# Reading a nanobody interface against a UspA domain protein

The target was a UspA domain-containing protein from Bacteria division TA06: MTILLALSTTRESKHGVEYALSRAAEADAELVSLFVVDRNIAASLFGQLMDAGFVGEKVGRDLEGTILKDYAARGRRRLEAIASAAGERGIRLRTELVEGNFAEETLRTMEEVGADLIILMRAERSQLSRLLFGSAVNQVRELAICPVEIVEES

The starting binder was a nanobody (VHH) of 122 residues: QVQLQESGGGLVQPGGSLTLSCAASGYTDDTVFVGWFRQAPGKENEGVAAISIETGTPTYADSVKGRFTISRDNAKDTVYLRMNSLKPEDTAIYYCASVDFDEGIQKVTFYWGQGTQVTVSS

This is the structural model for those sequences.
């Protein structure tokens, strides 16, 4: 059995990670942990900084690269923490970090690893945040060929 | 709420050096950058340098690259701008700014200090 845990900057929580580890342990499953660096979110931050005149155009290009590097660094830290926790529990773990669209990369990885279950997280930051991110979760639910479980932040 | 207090401005001769400090309190989990803007008389506000909270990666405007250094003391929540080889065109009010980004709604919020004057005069 293979469980796919899909994360991003807006789709991560401590509770959700713990749930995924427990689920994998109970099922004696391999856990595949995917962190998606979402270029659209990084582009939104960059665009707003440019619109506000935060930095000039050349500084802006360096800053866009820094934003992507920051998100990748956050993703690696998260995946390393999950790998450590999985190792302590004897869970077979594979980690991947990719740049792309969250739903597309989740579905591609599902097919690539032959996932039997997808676990998604929703960090509850605001009512508006839940409305804006519902479409990516819906896309995964509609197109996945396996069950999808959504873990809410407690 | 983030609160920022600049210090270290003053009068200096061309070629001189100054170091600006920005003491911060109340950073949130959404804080992504802290940096410096400046506004010269009769000119638009412009970004000077920024430092990433996550990785400490600095970014500089071309006009200050090689002369200015931004750094952060994580233990004290203080950001510094060391300014070397100062020129008359560096004369401005320098503002510390921090940037929050709510990824959920994709909204940037700026928090600004009061500003500190830097005057480079021969």
């Amino acid at each position: 059995m293979t469980i796919l845990l899909a994360l991003s900057t807006t789709r991560e929580s401590k509770h959700g990670v713990e749930y995924a580890l427990s689920r994998a342990a109970e099922a004696d499953a391999e856990l595949v942990s995917l962190f998606v660096v979402d270029r659209n979110i990084a582009a939104s931050l960059f665009g707003q900084l440019m619109d506000a005149g935060f930095v000039g155009e050349k500084v802006g290009r360096d800053l866009e690269g820094t934003i992507l590097k920051d998100y990748a660094a956050r993703g690696r830290r998260r995946l390393e923490a999950i790998a450590s926790a999985a190792g302590e529990r004897g869970i077979r773990l594979r980690t991947e970090l990719v740049e792309g669209n969250f739903a597309e990369e989740t579905l591609r990885t599902m097919e690539e690893v032959g996932a039997d279950l997808i676990i998604l997280m929703r960090a509850e930051r605001s009512q508006l945040s839940r409305l804006l991110f519902g479409s990516a979760v819906n896309q995964v639910r509609e197109l996945a060929i396996c069950p999808v479980e959504i873990v809410e932040e407690s | 709420q983030v609160q920022l207090q600049e210090s270290g401005g003053g009068l200096v001769q061309p070629g001189g050096s100054l170091t600006l400090s920005c003491a911060a309190s109340g950073y949130t989990d959404d804080t992504v950058f802290v940096g410096w803007f400046r506004q010269a008389p009769g000119k638009e506000n412009e970004g000077v340098a920024a430092i990433s909270i996550e990785t400490g990666t600095p970014t500089y405007a071309d006009s200050v690259k090689g002369r200015f250094t931004i750094s952060r003391d994580n233990a004290k929540d203080t950001v510094y701008l060391r300014m070397n080889s100062l020129k008359p065109e560096d004369t401005a009010i320098y503002y510390c700014a921090s940037v929050d980004f709510d990824e959920g709604i994709q909204k940037v919020t700026f928090y600004w200090g009061q500003g500190t004057q830097v005057t480079v005069s021969s």

The site was mostly helical. It offered hydrophobic side chains, including the target's I41, L45, L49, F54 and I67, beside a charged stretch carrying D70, R74 and R77. All three binder CDRs and some framework residues met this surface. Numbering runs sequentially along each chain, without an antibody numbering scheme.

Nothing was measured in a laboratory: every structure and every effect came from computational prediction. Each mutant was built on, and compared with, the best design so far, called the working design.

## A50->D and V108->Y

A50->D with V108->Y was predicted to diminish binding sharply. Binder A50 had rested on target F54, while V108 had packed against target Q48 and hydrogen-bonded to it through the backbone. The mutant could not be placed reliably. A charge beside an aromatic ring or a bulky tyrosine could each have been responsible.

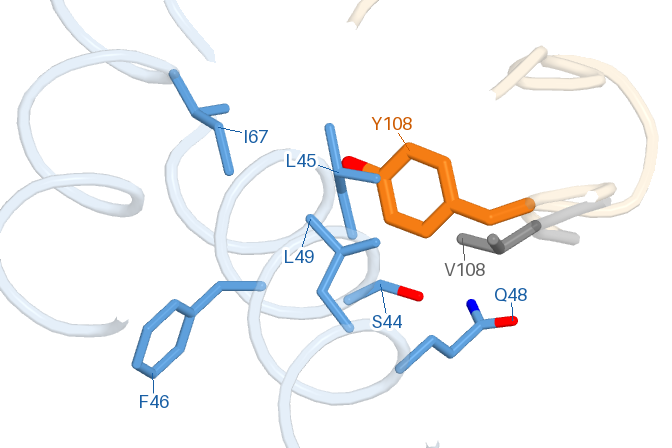
V108->Y laid onto the earlier design's pose near target L45, Q48 and L49, with the old side chain gray, the new one orange and target residues blue. Dashes in these pictures mark polar contacts in a single prediction; the discussion ignores those that don't recur across predictions.

## E54->H and Q106->T

With E54->H and Q106->T, computed binding went far down. Binder E54 had formed a salt bridge with target R77, and Q106 had hydrogen-bonded to target S44 and Q48. No trustworthy complex emerged, but histidine lacks the negative charge and threonine lacks glutamine's reach.

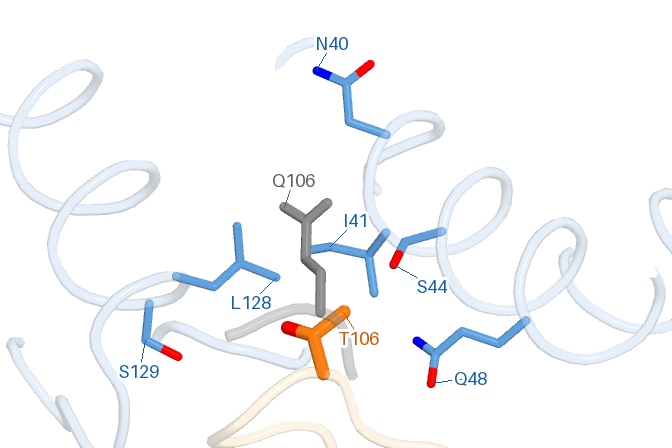
Q106->T beside target I41, S44 and Q48.

## E54->Q, E103->F and F110->E

Combining E54->Q, E103->F and F110->E gave a much poorer predicted binder. The substitutions removed the acids paired with target R77 and R74, and put a charge where binder F110 had covered target A52 and F54. The binding geometry became uncertain, and no single substitution could be blamed.

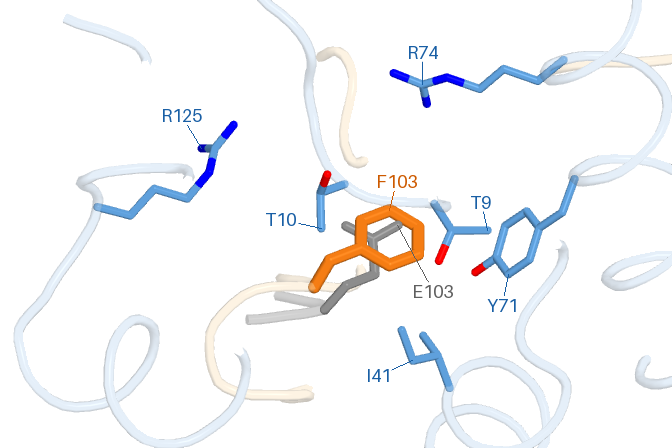
E103->F among target T10, I41, Y71 and R74.

## S52->E and F101->Y

The pair S52->E and F101->Y was predicted to be strongly deleterious. Binder S52 had hydrogen-bonded to target D70, which a glutamate would probably repel. Tyrosine added a hydroxyl to a ring that had lain against target I41, S44 and L45. Without a dependable model, both explanations stayed tentative.

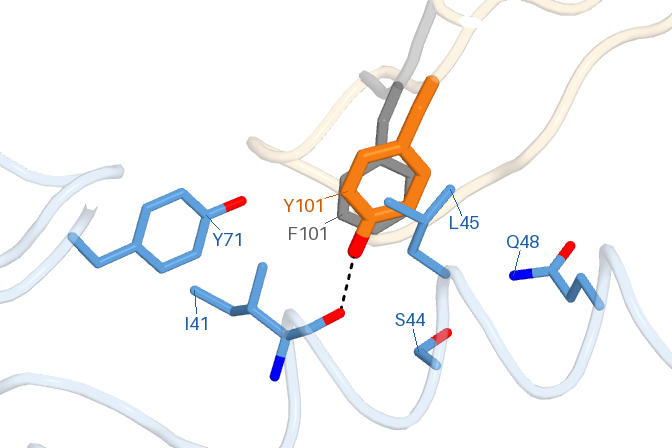
F101->Y beside target I41, S44 and L45.

## S52->G and D102->N

S52->G with D102->N was predicted to be neutral, so the starting design stayed. Glycine gave up the hydrogen bond to target D70, and position 102 remained peripheral. Binder E103 lost its salt bridge to target R74, but D30 gained one to target R11, and new backbone hydrogen bonds reached target D70 and R74. Gains and losses apparently cancelled.

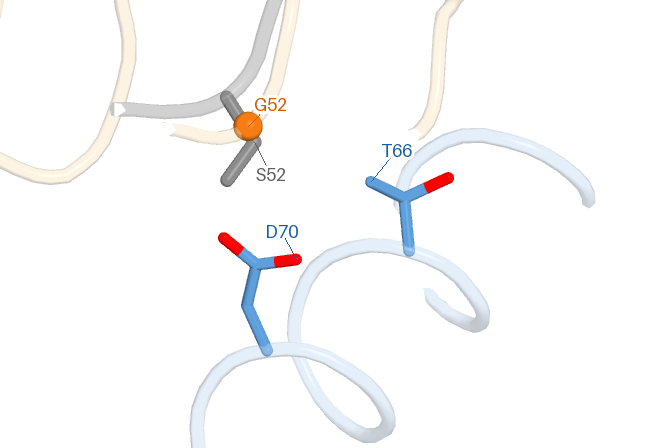
S52->G near target T66 and D70.

## F33->W

After F33->W, the modelled interface deteriorated. Phenylalanine had packed against target L49, L63, T66 and I67; tryptophan kept T66 and reached F54 but left the aliphatic residues. Binder V32 also lost target L45. The larger ring probably fitted this hydrophobic patch less well.

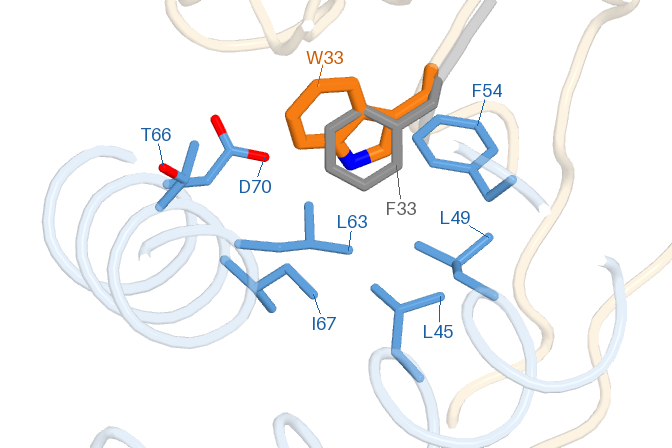
F33->W among target L49, F54, L63, T66 and I67.

## V99->M, F101->L and E103->F

Together, V99->M, F101->L and E103->F were predicted to boost binding, and this mutant became the working design. Binder M99 kept target L49 but released F54, while L101 lay against target L45, L49 and I67. F103 exchanged the salt bridge to target R74 for packing on I41, L45 and Y71.

In CDR1, the backbone at D29 and T31 now hydrogen-bonded to target R74, and D30 paired with target R11. Either the hydrophobic packing or this CDR1 anchoring may have supplied the gain.

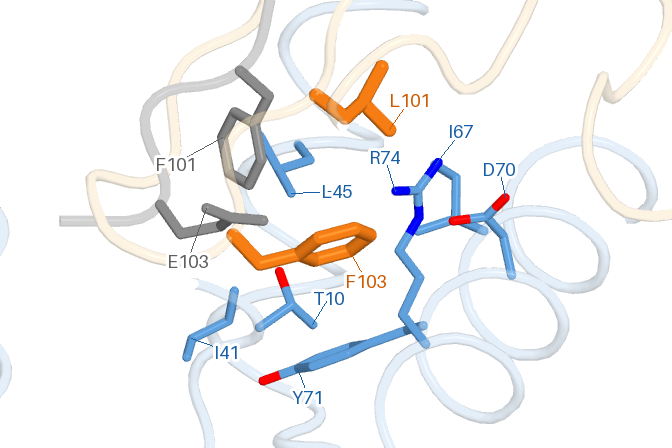
E103->F and F101->L near target I41, L45, I67 and Y71.

## V32->W and F103->D

The modelled interface improved with V32->W and F103->D, and both were carried forward. Valine had touched target D70, whereas tryptophan also spread over Y71 and R74. Binder D103 left the hydrophobic contacts, packing on target T9 and hydrogen-bonding to T10, including its backbone. The substitutions may have been complementary, with one ring taking over Y71 as the other withdrew.

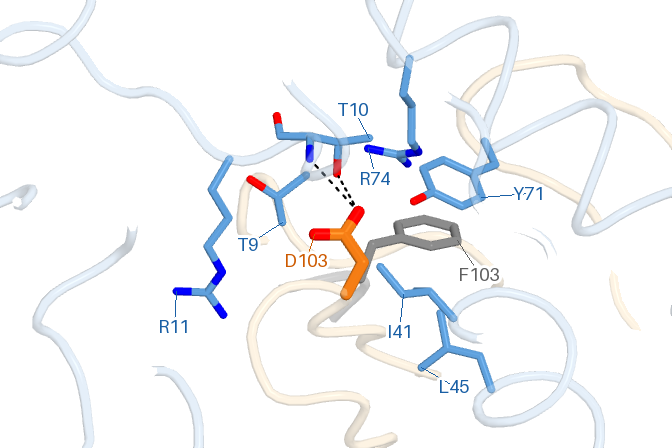
F103->D beside target T9, T10 and Y71.

## D30->N and W32->V

Computed binding dropped steeply with D30->N and W32->V. Uncharged N30 lost the salt bridge to target R11 and found no lasting partner. Valine retained target D70 but not Y71 or R74. Since D103 was still present, the result suggested that it could not sustain the interface without these CDR1 contacts.

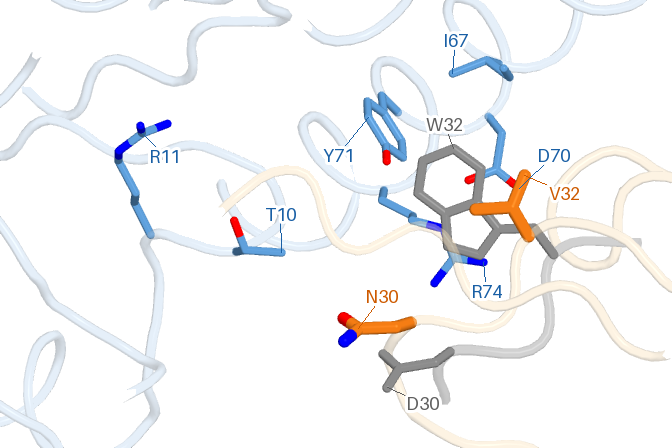
W32->V and D30->N near target R11, D70, Y71 and R74.

## L101->F

L101->F, a return to the starting residue, gave a better predicted binder and the new working design. Leucine had by then packed only on target L45; phenylalanine spanned I41 and L45, and binder W32 gained L45 too. The ring probably filled this hydrophobic space more completely. A substitution from a successful combination can thus be worth undoing once its neighbours change.

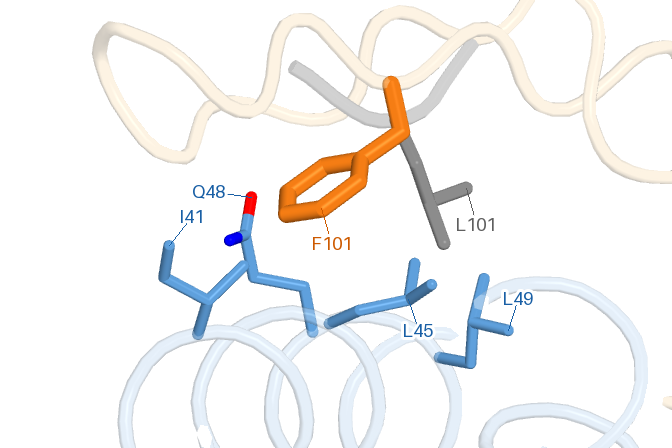
L101->F beside target I41 and L45.

## K107->R

K107->R left computed binding essentially unchanged and was not kept. Lysine had only grazed target Q48, and arginine just brushed Q48 and L128. Exchanging positive side chains at the rim seemed to matter little.

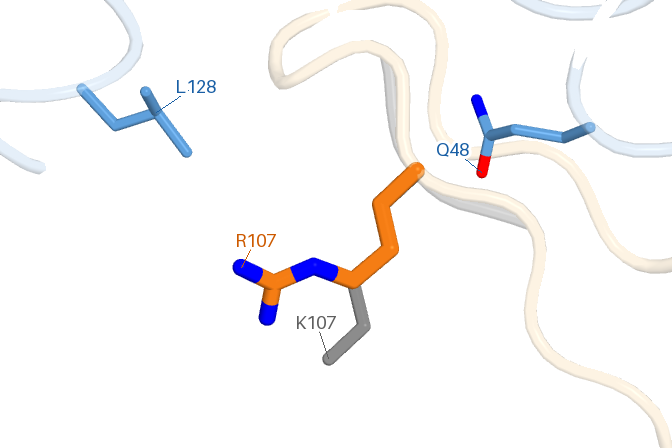
K107->R near target Q48 and L128.

## I53->W, I105->Q and K107->Y

The mutant carrying I53->W, I105->Q and K107->Y was about as good a predicted binder as the working design, which stayed. Before and after, binder position 53 skimmed target D70 and R74, 105 the region around target S129, and 107 target Q48. Such loose contact probably explained why very different side chains were tolerated.

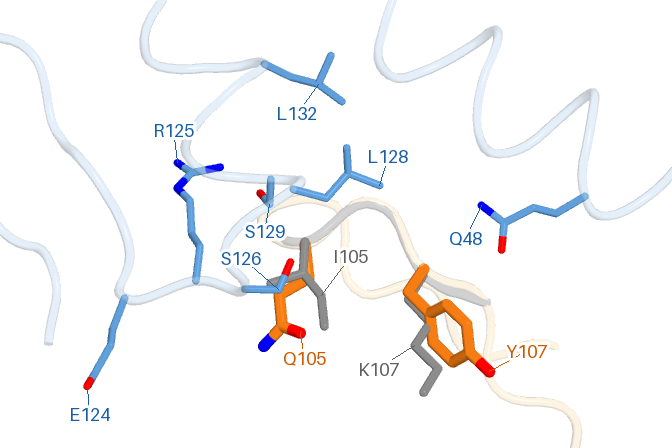
I105->Q and K107->Y near target Q48, S126 and S129.

## D103->L

D103->L was predicted to be deleterious. Leucine packed on target T9, T10, I41 and Y71 but could not reproduce aspartate's hydrogen bonds to T10, and binder W32 lost target L45. Phenylalanine here had belonged to an earlier gain, so the preference for aspartate may have depended on having W32 nearby.

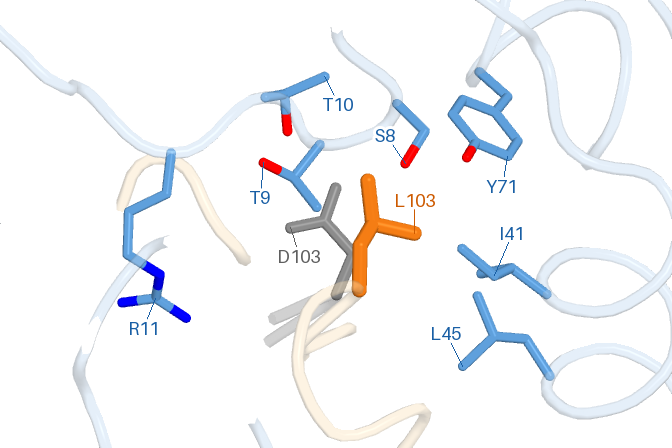
D103->L among target T9, T10, I41 and Y71.

## S52->T, D103->G and V108->I

Computed binding went down with S52->T, D103->G and V108->I. Binder T52 preserved the hydrogen bond to target D70, and I108 added packing on target L45 and L49. Glycine, however, surrendered the hydrogen bonds to target T10, and binder G104 lost its backbone bond to target S129. Position 103 was the likeliest cause, though it was not isolated.

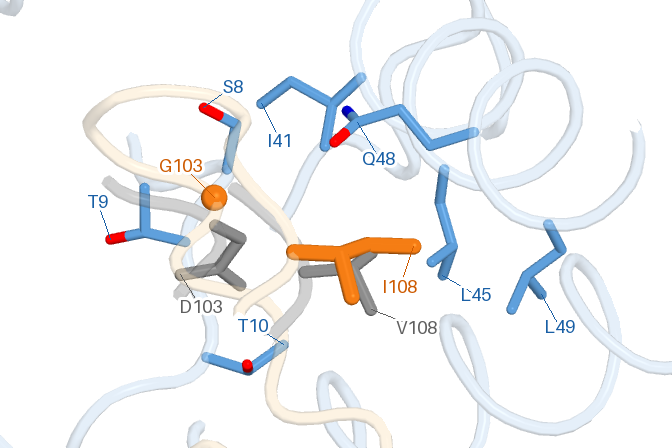
V108->I and D103->G near target T9, T10, L45 and L49.

## T55->Q and D102->L

T55->Q with D102->L made no appreciable difference to predicted binding, and neither was retained. Glutamine kept threonine's contact with target K69, adding A73 and a backbone hydrogen bond to D70. Leucine forfeited D102's salt bridge to target R11. Either the effects offset each other or both were small.

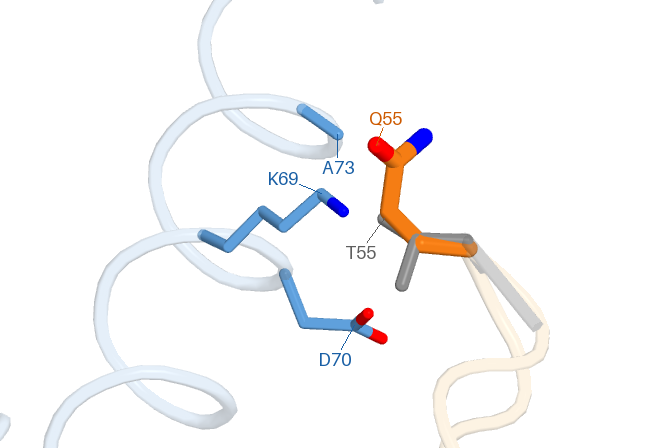
T55->Q beside target K69, D70 and A73.

## S52->R

S52->R made the modelled interface deteriorate severely. Arginine replaced serine's hydrogen bond to target D70 with a salt bridge, but brought its positive charge close to target R74. The backbone bonds from binder D29 and T31 to R74 disappeared, and binder E54 came near the like-charged target D70. The new ion pair apparently cost more in disruption than it returned.

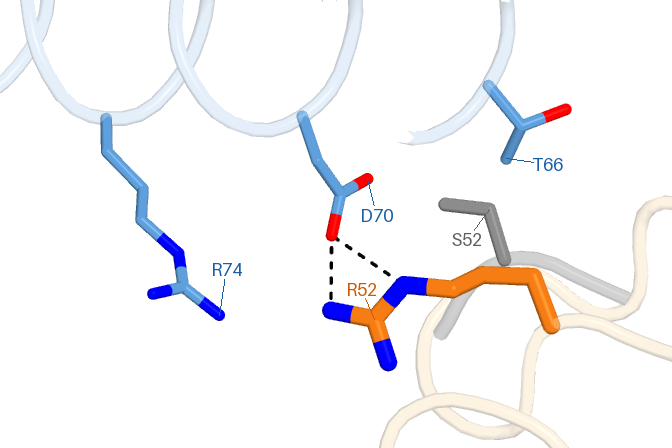
S52->R among target T66, D70 and R74.

## V108->R

V108->R was predicted to diminish binding. Arginine kept valine's packing and backbone hydrogen bond with target Q48, but binder Q106 lost its backbone bond to target S44. The contacts explained little more; a long, charged side chain may have sat poorly near target L45 and L49.

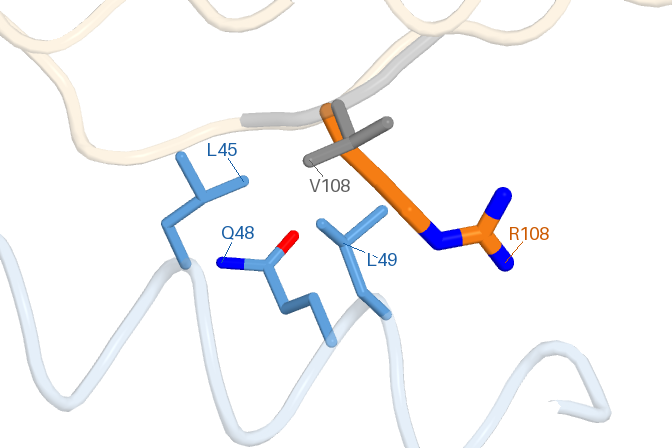
V108->R beside target L45, Q48 and L49.

## W32->D

W32->D produced a far poorer predicted binder. Tryptophan had packed on target T10, L45, D70, Y71 and R74, whereas aspartate offered just a salt bridge to R74. Binder D30 lost target R11, and D29 and T31 lost their backbone bonds to R74. The large ring therefore seemed both to fill space and to hold CDR1 in position.

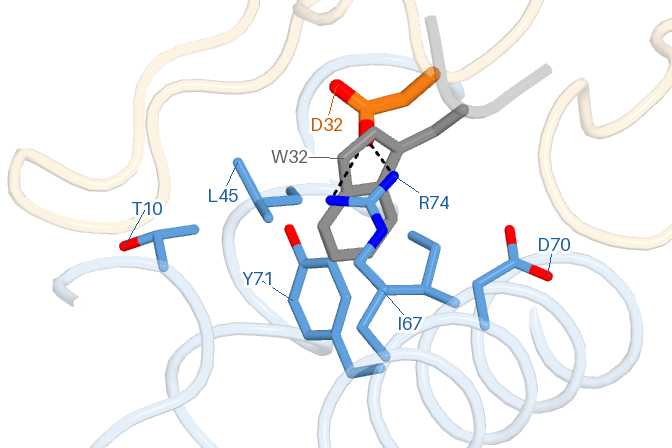
W32->D among target T10, L45, D70, Y71 and R74.

## The resulting design

The best design overall was the working design reached with L101->F: QVQLQESGGGLVQPGGSLTLSCAASGYTDDTWFVGWFRQAPGKENEGVAAISIETGTPTYADSVKGRFTISRDNAKDTVYLRMNSLKPEDTAIYYCASMDFDDGIQKVTFYWGQGTQVTVSS

It differed from the start by V32->W, V99->M and E103->D. It was a far better predicted binder, with a confidently modelled interface, although the contribution of M99 was never isolated.

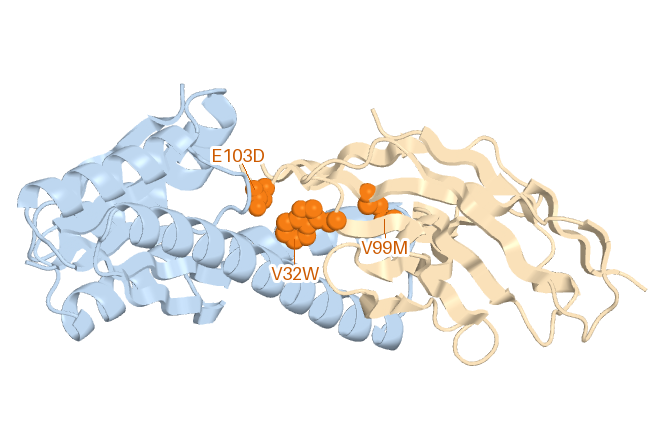
The whole final complex, with the target pale blue, the binder pale orange and side chains that differ from the start as orange spheres.

## What this target wants from a binder

The predictions favored an aromatic centre: binder W32 against target L45, Y71 and R74, F101 against I41 and L45, and F33, rather than tryptophan, against L49 and I67. Around it, they favored a short hydrogen-bonding acid at 103 for target T10, a small residue at 52 facing target D70, and valine over arginine at 108.

Binder D30 and E54 paired with target R11 and R77, Q106 bonded to S44 and Q48, and F110 covered L49 and A52. These looked worth preserving, though they were changed only in combinations. Binder positions 53, 55, 102, 105 and 107 tolerated the replacements tried.

The predictions disfavored long, charged side chains at 52, shrinking W32, and substitutions that gained a salt bridge while breaking CDR1's backbone hold on target R74.